Target, an ankyrin repeat domain-containing protein from Streptomyces: MDGGADIHQERNGLTLLHHAIDVEIDGHEQSGEPLHVDVTAYLLARGADPRRRSGGGTGISAEHMALMRGHWLATCLVEEWVRTHTEGEGCL

Starting binder, a nanobody: QVQLQESGGGLVQAGGSLRLSCAASGSISSINYMGWYRQAPGKEREQVAGIARNGLPLYADSVKGRFTISRDNDTVYLQMNSLKPEDTAVYYCAAESFDYYYGGRLYSYWGQGTQVTVSS

Structure prediction before any mutation:
């Protein structure tokens, strides 16, 4: 993810944010390494929208994927992102 | 390829408790997430509670503190306490799998539903 690429570009039908969430939780599950959220946090800071659905709108959002995969750090971070970007709407 | 069997619904007085169960069978190794949805007459189906494979739960605001979801392998349970007439609905078990490696597809599987009726 360089400064010239579209932050919402898709590889294999998924955005960078989807890939970050997958790598973070998959690494934790497969290797037992502590769960981290640094790549997800970086992408959110660069303007990635976790509510954006993959596949041109037919897929799931990164928000949904974080919940499905049980990525508790990304879930908490995205909940805060949503709260600060959608006043008056409830979280889950 | 995935079959879901719900049980535990029924009629209960307000303030009472019920425990729903949902057992998954079939091609279950790919299931990432299981949970419960409900649909009251004339309303849209809404999420009640869910749980990821690693045990992370979520709850709708309307049921927090009253309902508890848990998972034992491929069976998910919903303990419903302090039931209110507003909880009356058909409760559906759902399972979701996400195929990251083959285009990021979401697969959803649904049970037949079980009626929960809370009388006042």
């Amino acid at each position: 993810m360089d400064g010239g690429a579209d932050i919402h570009q898709e590889r294999n039908g998924l955005t960078l944010l989807h890939h970050a969430i997958d790598v973070e939780i998959d690494g934790h599950e497969q290797s037992g390494e502590p769960l981290h959220v640094d790549v997800t946090a970086y992408l959110l800071a660069r303007g990635a929208d976790p509510r954006r659905r993959s596949g041109g709108g037919t897929g799931i959002s990164a928000e949904h994927m974080a919940l499905m995969r049980g990525h508790w750090l990304a879930t908490c971070l995205v909940e805060e992102w949503v709260r600060t970007h959608t006043e008056g709407e409830g979280c889950l | 390829q995935v079959q879901l069997q719900e049980s535990g619904g029924g009629l209960v007085q307000a303030g009472g408790s019920l425990r729903l169960s949902c057992a998954a069978s079939g091609s279950i190794s790919s299931i990432n997430y299981m949970g419960w949805y409900r649909q009251a007459p004339g309303k849209e189906r809404e999420q009640v509670a869910g749980i990821a494979r690693n045990g992370l739960p979520l709850y709708a605001d309307s049921v927090k503190g009253r309902f508890t979801i848990s998972r034992d392998n491929d069976t998910v349970y919903l303990q419903m306490n302090s039931l209110k007439p507003e909880d009356t609905a058909v409760y559906y078990c759902a399972a979701e799998s996400f195929d990251y490696y083959y285009g990021g597809r979401l697969y959803s599987y649904w049970g037949q539903g079980t009626q929960v009726t809370v009388s006042s």

The target's site combines helical residues (H19, D22, H64, M65, L67, M68, R69, W72, T75) with loop residues (N12, G13, L14, S54, G55, G59, I60, G70, H71). It offers greasy surface from leucine, isoleucine and methionine, positive charge at R69 and negative charge at D22. Binder residues are numbered sequentially along the chain, not by an antibody scheme. Structures and binding effects alike are computed, not measured, and may be mistaken. The starting binder, which is the first template, has no reliably modelled position on the target, so its contacts are unknown.

## A52L

A52 sits in CDR2. The swap replaces its small side chain with a larger, greasy one. What A52 touches in the template is not known.

The binder bearing A52L is predicted to stick to the target worse than the template, which stays unchanged. The variant has no dependable pose either, so contacts cannot explain the result.

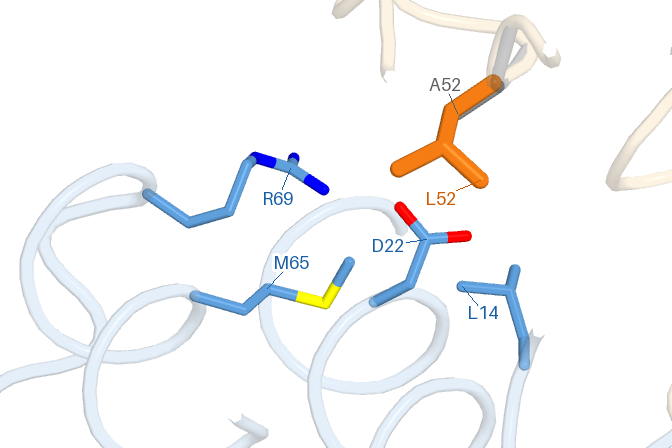
Close-up of A52L, with the old side chain in gray, the new one in orange and target residues L14, D22, M65 and R69 in blue. In every panel, a dashed line is a polar contact in that particular model; a bond that most other predictions lack is treated as absent in the text.

## S97T + F98L

Both swaps fall in CDR3. S97T adds a methyl group to a small polar residue, while F98L exchanges an aromatic ring for a branched aliphatic chain. The template's contacts here remain unresolved.

Together, S97T + F98L render the binder less potent at binding the target, according to the prediction, and the template is kept. No trustworthy contacts emerge, and the pair does not show which swap matters.

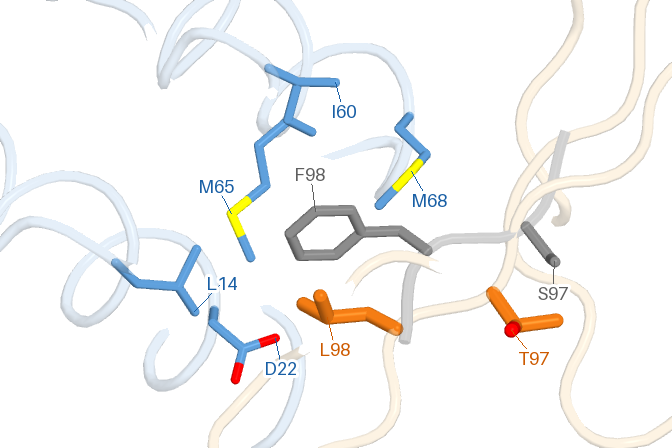
Close-up of S97T + F98L, with target residues L14, D22, I60, M65 and M68.

## F98R

Here F98 changes alone, from an aromatic ring to a long, positively charged side chain. Its partners in the template are still unknown.

Once F98R is made, the binder is expected to grip the target more loosely than the template does, so the swap is dropped. The pose is again too uncertain to supply a reason.

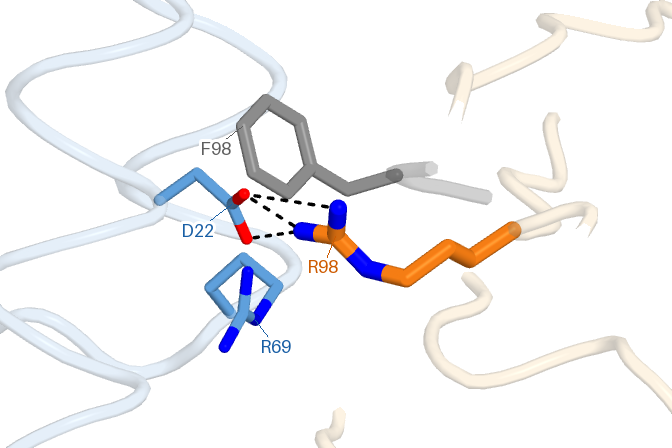
Close-up of F98R, with target residues D22 and R69.

## G104R

G104 lies late in CDR3 and has no side chain. The swap puts a long, charged one in its place. The template gives no reliable contacts for G104.

G104R makes the predicted binding weaker, and the template stands. Bulk at this position may be unwelcome, but no dependable contact confirms that.

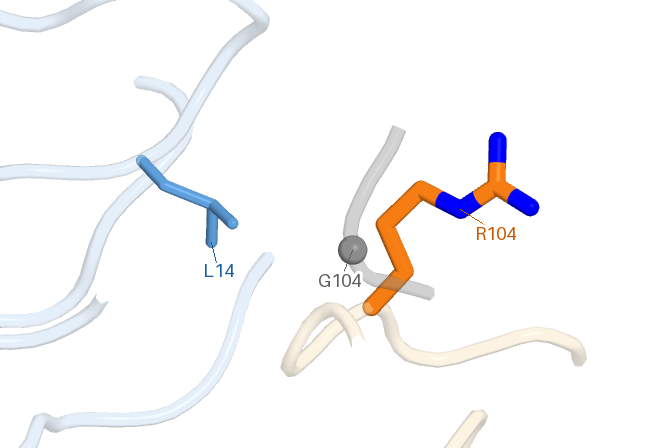
Close-up of G104R, with target residue L14.

## L58V + F98R

L58, near the end of CDR2, becomes the shorter valine, and F98 in CDR3 again becomes arginine. Neither original residue has a known partner on the target.

With L58V + F98R applied, binding to the target is presumably reduced, and neither swap is carried forward. F98R is also predicted to be worse by itself, so the pair says little about L58V.

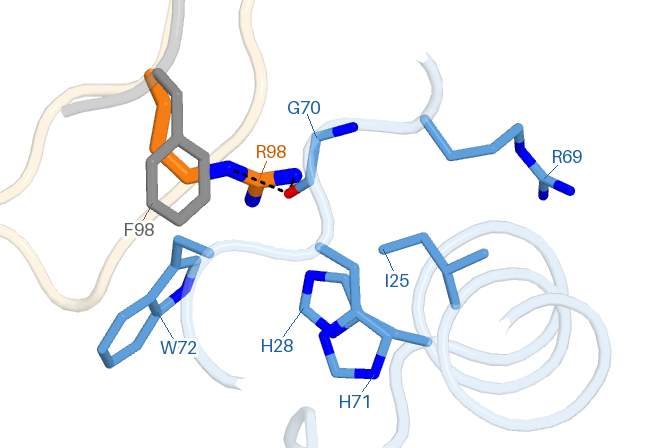
Close-up of F98R from the variant L58V + F98R, with target residues I25, H28, R69, G70, H71 and W72.

## L58N + S97E

L58 now becomes asparagine, which is polar, and S97 in CDR3 becomes glutamate, which is negatively charged. The template still offers no reliable contacts at either position.

The binder bearing L58N + S97E is predicted to stick to the target better than the template, and it becomes the new template. A usable pose now appears: N58 packs against the target's L67, while E97 makes only slight contact with M68. The two swaps arrive together, so the gain cannot be assigned to either one.

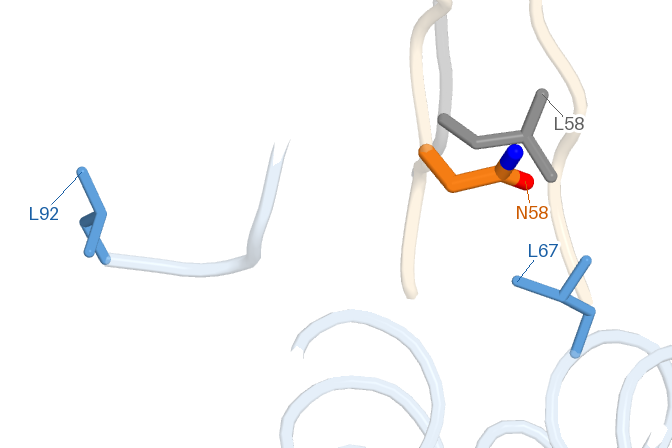
Close-up of L58N from the variant L58N + S97E, with target residues L67 and L92.

## G104A

In the template, G104 only grazes the target's L14. The swap adds a single methyl group.

G104A renders the binder more potent at binding the target, by prediction, and is carried forward. A104 packs on I60 and forms a backbone-to-backbone hydrogen bond with it. Elsewhere, F98 gains packing on R69, Y100 gains a hydrogen bond to R69, and G103 gains one from its backbone to S54. Y100 gives up its packing on L14 and H19 and its hydrogen bond to H19. The small, greasy methyl probably suits I60.

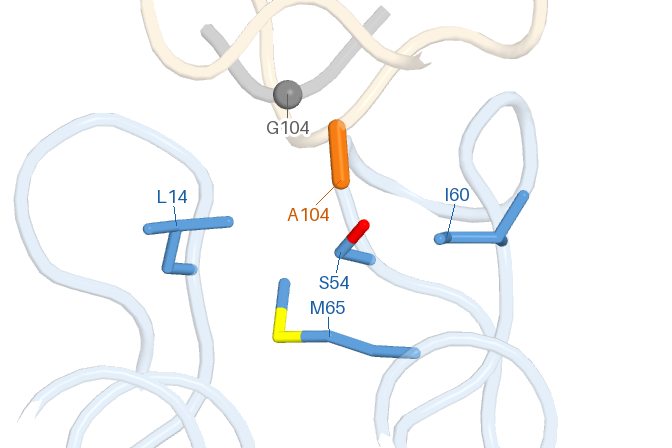
Close-up of G104A, with target residues L14, S54, I60 and M65.

## F98R + L106W

Both residues are in CDR3. F98 packs on the target's I60, M65, M68 and R69, and L106 packs on I60, H64 and M68. The swaps bring a positive charge to the first position and a large aromatic ring to the second.

Once F98R + L106W are made, the binder is predicted to grip the target far more loosely than the template does, and the template remains. The pose shifts. R98 forms a salt bridge with D22 but lies close to R69, which has the same charge. W106 packs on I60, M65, M68 and R69, and E96 gains packing on M68. N32 loses its packing on M68, and Y100 loses both its packing on D22 and its hydrogen bond there. Repulsion from R69 may offset what R98 gains from D22.

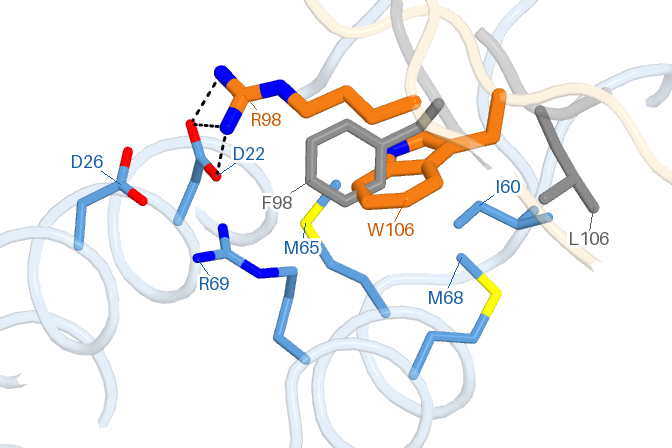
Close-up of F98R + L106W, with target residues D22, D26, I60, M65, M68 and R69.

## N58A

N58, now part of the template, packs on the target's L67. Alanine cuts its side chain back to a methyl group.

N58A makes the predicted binding far weaker, and N58 is retained. The variant has no reliable pose. As the only change here, it points to a real role for asparagine, perhaps because alanine is too short to keep the contact with L67.

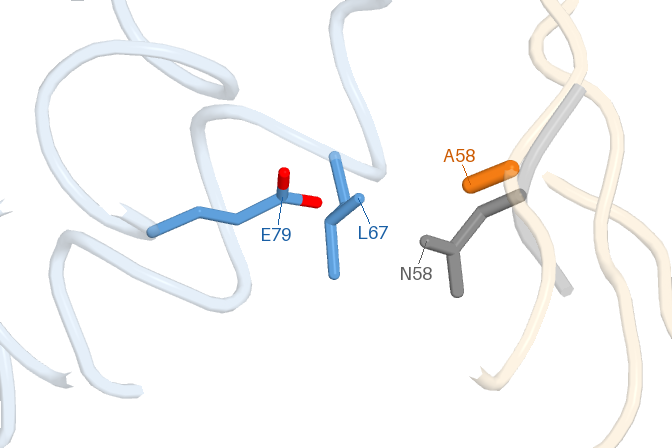
Close-up of N58A, with target residues L67 and E79.

## A52R

A52 makes light contact with the target's L67, M68, R69 and G70. Arginine is much longer and carries a positive charge.

With A52R applied, binding to the target is presumably much reduced, and the template does not change. No dependable pose remains. Size is a likely problem, since A52 already lies against the target and the larger leucine was also predicted to be worse.

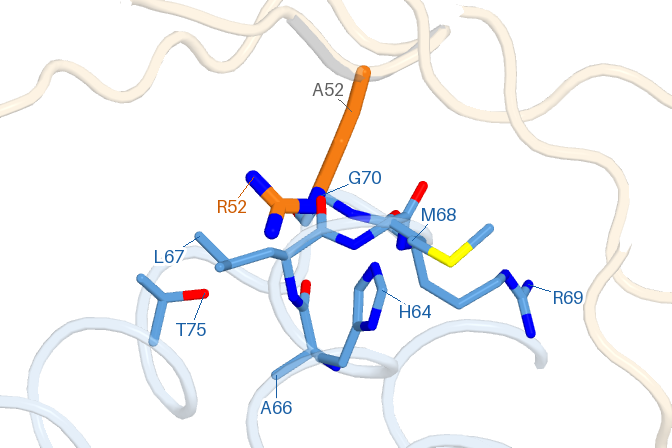
Close-up of A52R, with target residues H64, A66, L67, M68, R69, G70 and T75.

## N54F + L106Y

N54 in CDR2 packs on the target's G70, and its side chain hydrogen-bonds to that residue's backbone. L106 in CDR3 packs on I60, H64 and M68. Both become aromatic.

The binder bearing N54F + L106Y is predicted to stick to the target far worse than the template, which is kept. The pose is lost. Phenylalanine's side chain cannot form a hydrogen bond, so the link to G70 probably goes, but the share of each swap is unknown.

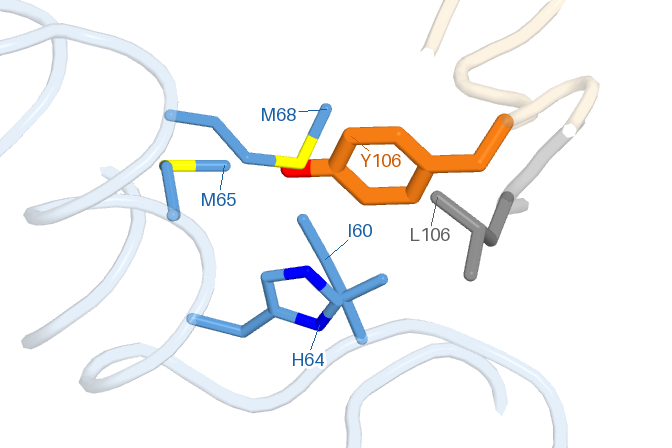
Close-up of L106Y from the variant N54F + L106Y, with target residues I60, H64, M65 and M68.

## Y33G

Y33, in CDR1, packs its aromatic ring on the target's L67 and M68. Glycine removes the side chain altogether.

Y33G renders the binder far less potent at binding the target, on the computed ranking, so tyrosine stays. No reliable pose is left. The likely reason is the lost ring, which glycine cannot replace against two greasy residues.

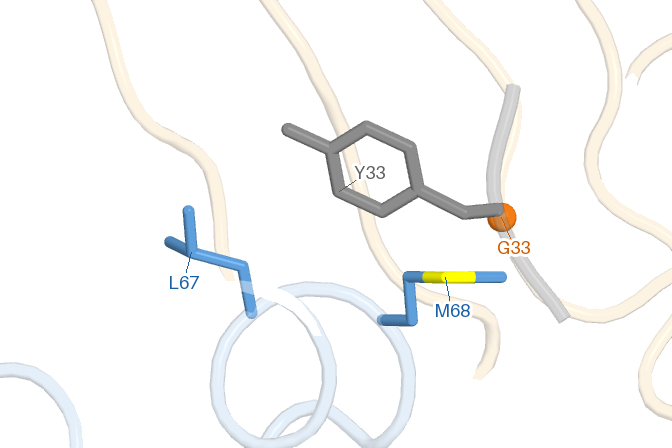
Close-up of Y33G, with target residues L67 and M68.

## E96R + Y100W

Both swaps are in CDR3. E96 hydrogen-bonds to the target's H64. Y100 packs on D22 and hydrogen-bonds to D22 and R69. Arginine reverses the charge at the first position, and tryptophan enlarges the ring at the second.

Once E96R + Y100W are made, the binder is expected to grip the target far more loosely than the template does, and neither swap is kept. No contacts can be read with confidence. Losing the negative charge beside H64 may contribute, though the effects of the two swaps cannot be separated.

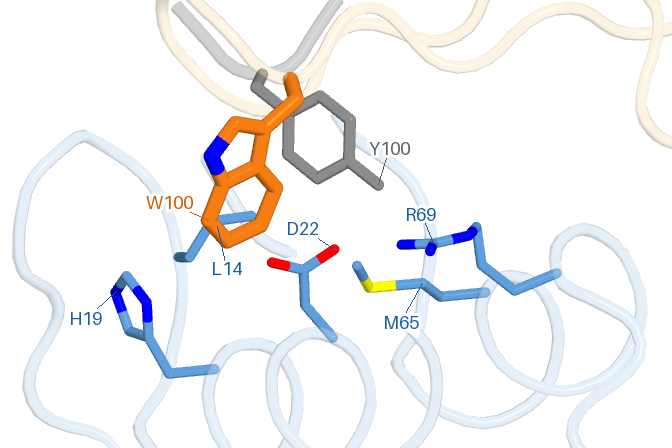
Close-up of Y100W from the variant E96R + Y100W, with target residues L14, H19, D22, M65 and R69.

## A52E + E96Q

A52 makes its light contacts with L67, M68, R69 and G70, while E96 hydrogen-bonds to H64. The first swap adds a longer, negatively charged side chain. The second removes a negative charge with little change in size.

A52E + E96Q make the predicted binding far weaker, and the template stands. Its pose does not survive. Glutamate may be too large for position 52, but E96Q could be equally responsible.

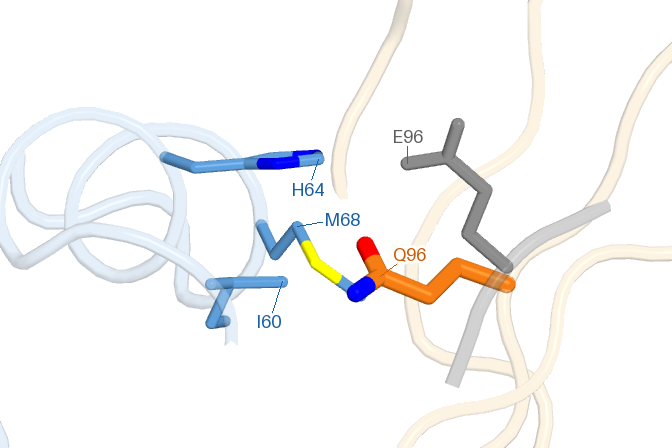
Close-up of E96Q from the variant A52E + E96Q, with target residues I60, H64 and M68.

## N32L + F98Y

N32 in CDR1 packs on the target's M68, and F98 packs on I60, M65, M68 and R69. Leucine makes the first position greasy, while tyrosine adds a hydroxyl to the ring at the second.

With N32L + F98Y applied, binding to the target is presumably enhanced, and the variant becomes the template. L32 packs on both M68 and R69. Y98 keeps all of F98's packing and adds a hydrogen bond to R69. Y100 gains packing on L14 and a hydrogen bond to H19 but loses its bond to R69. The extra polar group on Y98 plausibly helps, although the pair does not isolate its effect.

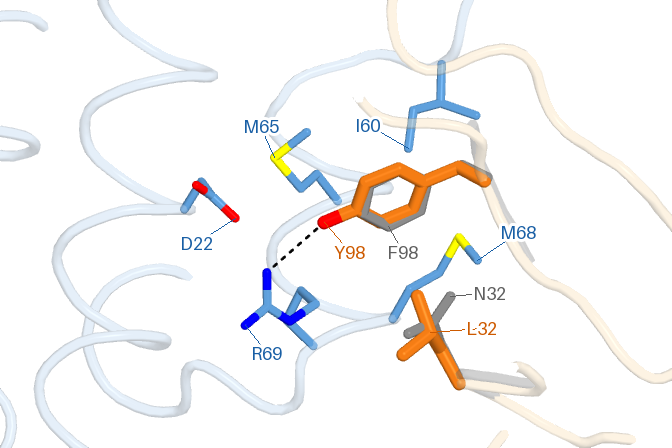
Close-up of N32L + F98Y, with target residues D22, I60, M65, M68 and R69.

## L32F + Y100W

L32 packs on M68 and R69. Y100 packs on L14 and D22 and hydrogen-bonds to H19 and D22. Both swaps introduce larger aromatic side chains.

The binder bearing L32F + Y100W is predicted to stick to the target far worse than the template, so L32 and Y100 remain. There is no dependable pose. Added bulk may be poorly accommodated at one position or both.

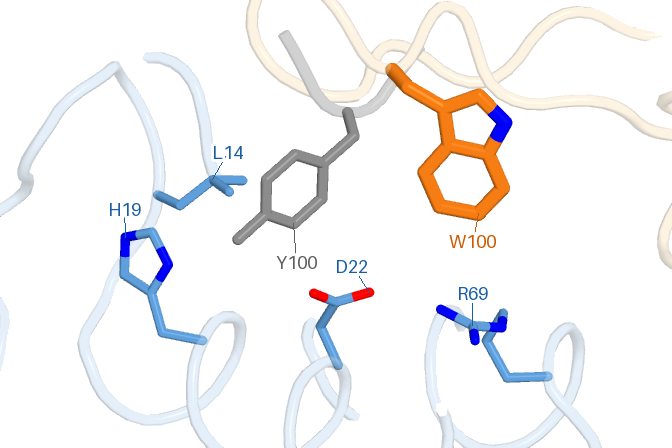
Close-up of Y100W from the variant L32F + Y100W, with target residues L14, H19, D22 and R69.

## P57T + Y100L

P57, in CDR2, has no steady contact with the target. Y100 packs on L14 and D22 and hydrogen-bonds to H19 and D22. Leucine keeps a greasy side chain there but has no hydroxyl.

P57T + Y100L render the binder neither more nor less potent at binding the target, by prediction, and the template is unchanged. L100 still packs on L14 and D22 but loses both hydrogen bonds, while T57 remains without a steady contact. The retained packing may be enough to compensate.

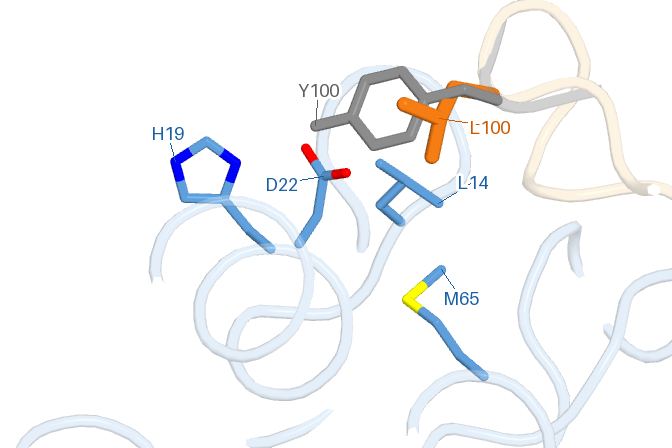
Close-up of Y100L from the variant P57T + Y100L, with target residues L14, H19, D22 and M65.

## Y100L + R105N

Y100 has the same contacts as before, and its neighbor R105 only grazes the target's G59. Leucine again removes the hydroxyl, and asparagine replaces a long charged side chain with a short neutral one.

Once Y100L + R105N are made, the binder is predicted to grip the target about as tightly as the template does, which is not replaced. L100 packs on L14 alone, and N105 has no steady contact. Y102 gains packing on N12 and G13, and the backbone of G103 exchanges its hydrogen bond to S54 for one with the backbone of N12. These new loop contacts may make up for those lost.

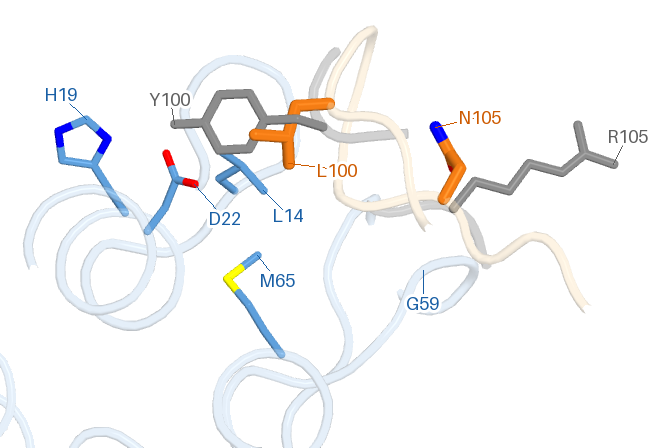
Close-up of Y100L + R105N, with target residues L14, H19, D22, G59 and M65.

## E96V + Y100H

E96 hydrogen-bonds to H64, and Y100 keeps its packing on L14 and D22 and its hydrogen bonds to H19 and D22. Valine is greasy and uncharged. Histidine is a smaller, polar ring.

E96V + Y100H make the predicted binding far weaker, and neither is adopted. The pose is lost. Valine's side chain cannot hydrogen-bond to H64, which may matter, but the role of Y100H stays unresolved.

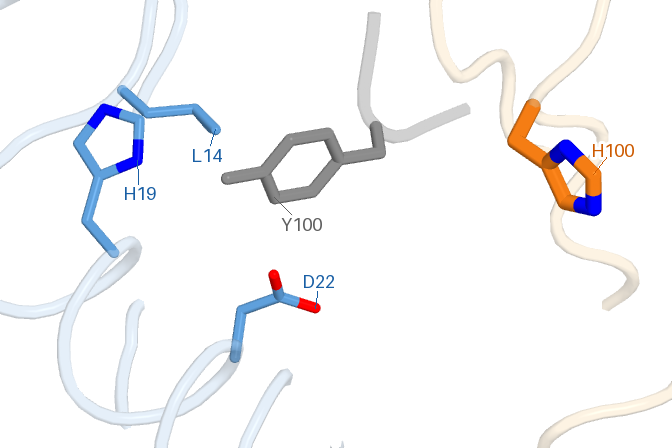
Close-up of Y100H from the variant E96V + Y100H, with target residues L14, H19 and D22.

## The final binder

The best design overall carries N32L, L58N, S97E, F98Y and G104A. It is predicted to bind far better than the starting binder, with moderate confidence in its modelled interface.

Final binder: QVQLQESGGGLVQAGGSLRLSCAASGSISSILYMGWYRQAPGKEREQVAGIARNGLPNYADSVKGRFTISRDNDTVYLQMNSLKPEDTAVYYCAAEEYDYYYGARLYSYWGQGTQVTVSS

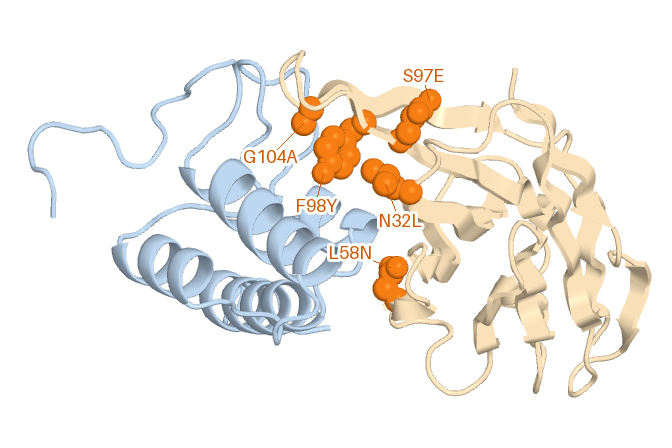
The whole final complex, with the target in pale blue, the binder in pale orange and the side chains that differ from the start as orange spheres.

## What this target wants from a binder

The predictions favor a greasy, partly aromatic surface against L67, M68, I60 and M65, with polar groups placed at particular points. In CDR1, Y33 supplies a ring against L67 and M68, and removing it alone is predicted to be very costly. Leucine at position 32 packs on M68 and R69, but its benefit is not separated from that of F98Y.

In CDR2, position 52 favors a small side chain: leucine and arginine each look worse alone, and glutamate appears only in a poor pair. Asparagine suits position 58, where alanine alone is predicted to be far worse. N54 bonds to the backbone of G70 and is best kept, though it was tested only alongside L106Y. L56 packs on G70 and W72 and was never varied.

In CDR3, position 98 favors an aromatic residue, preferably tyrosine, which can also bond to R69. Arginine there is best avoided. Position 104 favors alanine's small methyl against I60 over glycine or a bulky arginine. E96 bonds to H64, and L106 packs on I60, H64 and M68. Every replacement tried at either position belongs to a poor variant, but always with a second swap, so the case for keeping them is suggestive.

Position 100 is more tolerant. Tyrosine and leucine are predicted to serve about equally well in the combinations tested, while tryptophan and histidine appear only in poor ones. A greasy side chain that can pack on L14 seems to matter more there than the hydroxyl.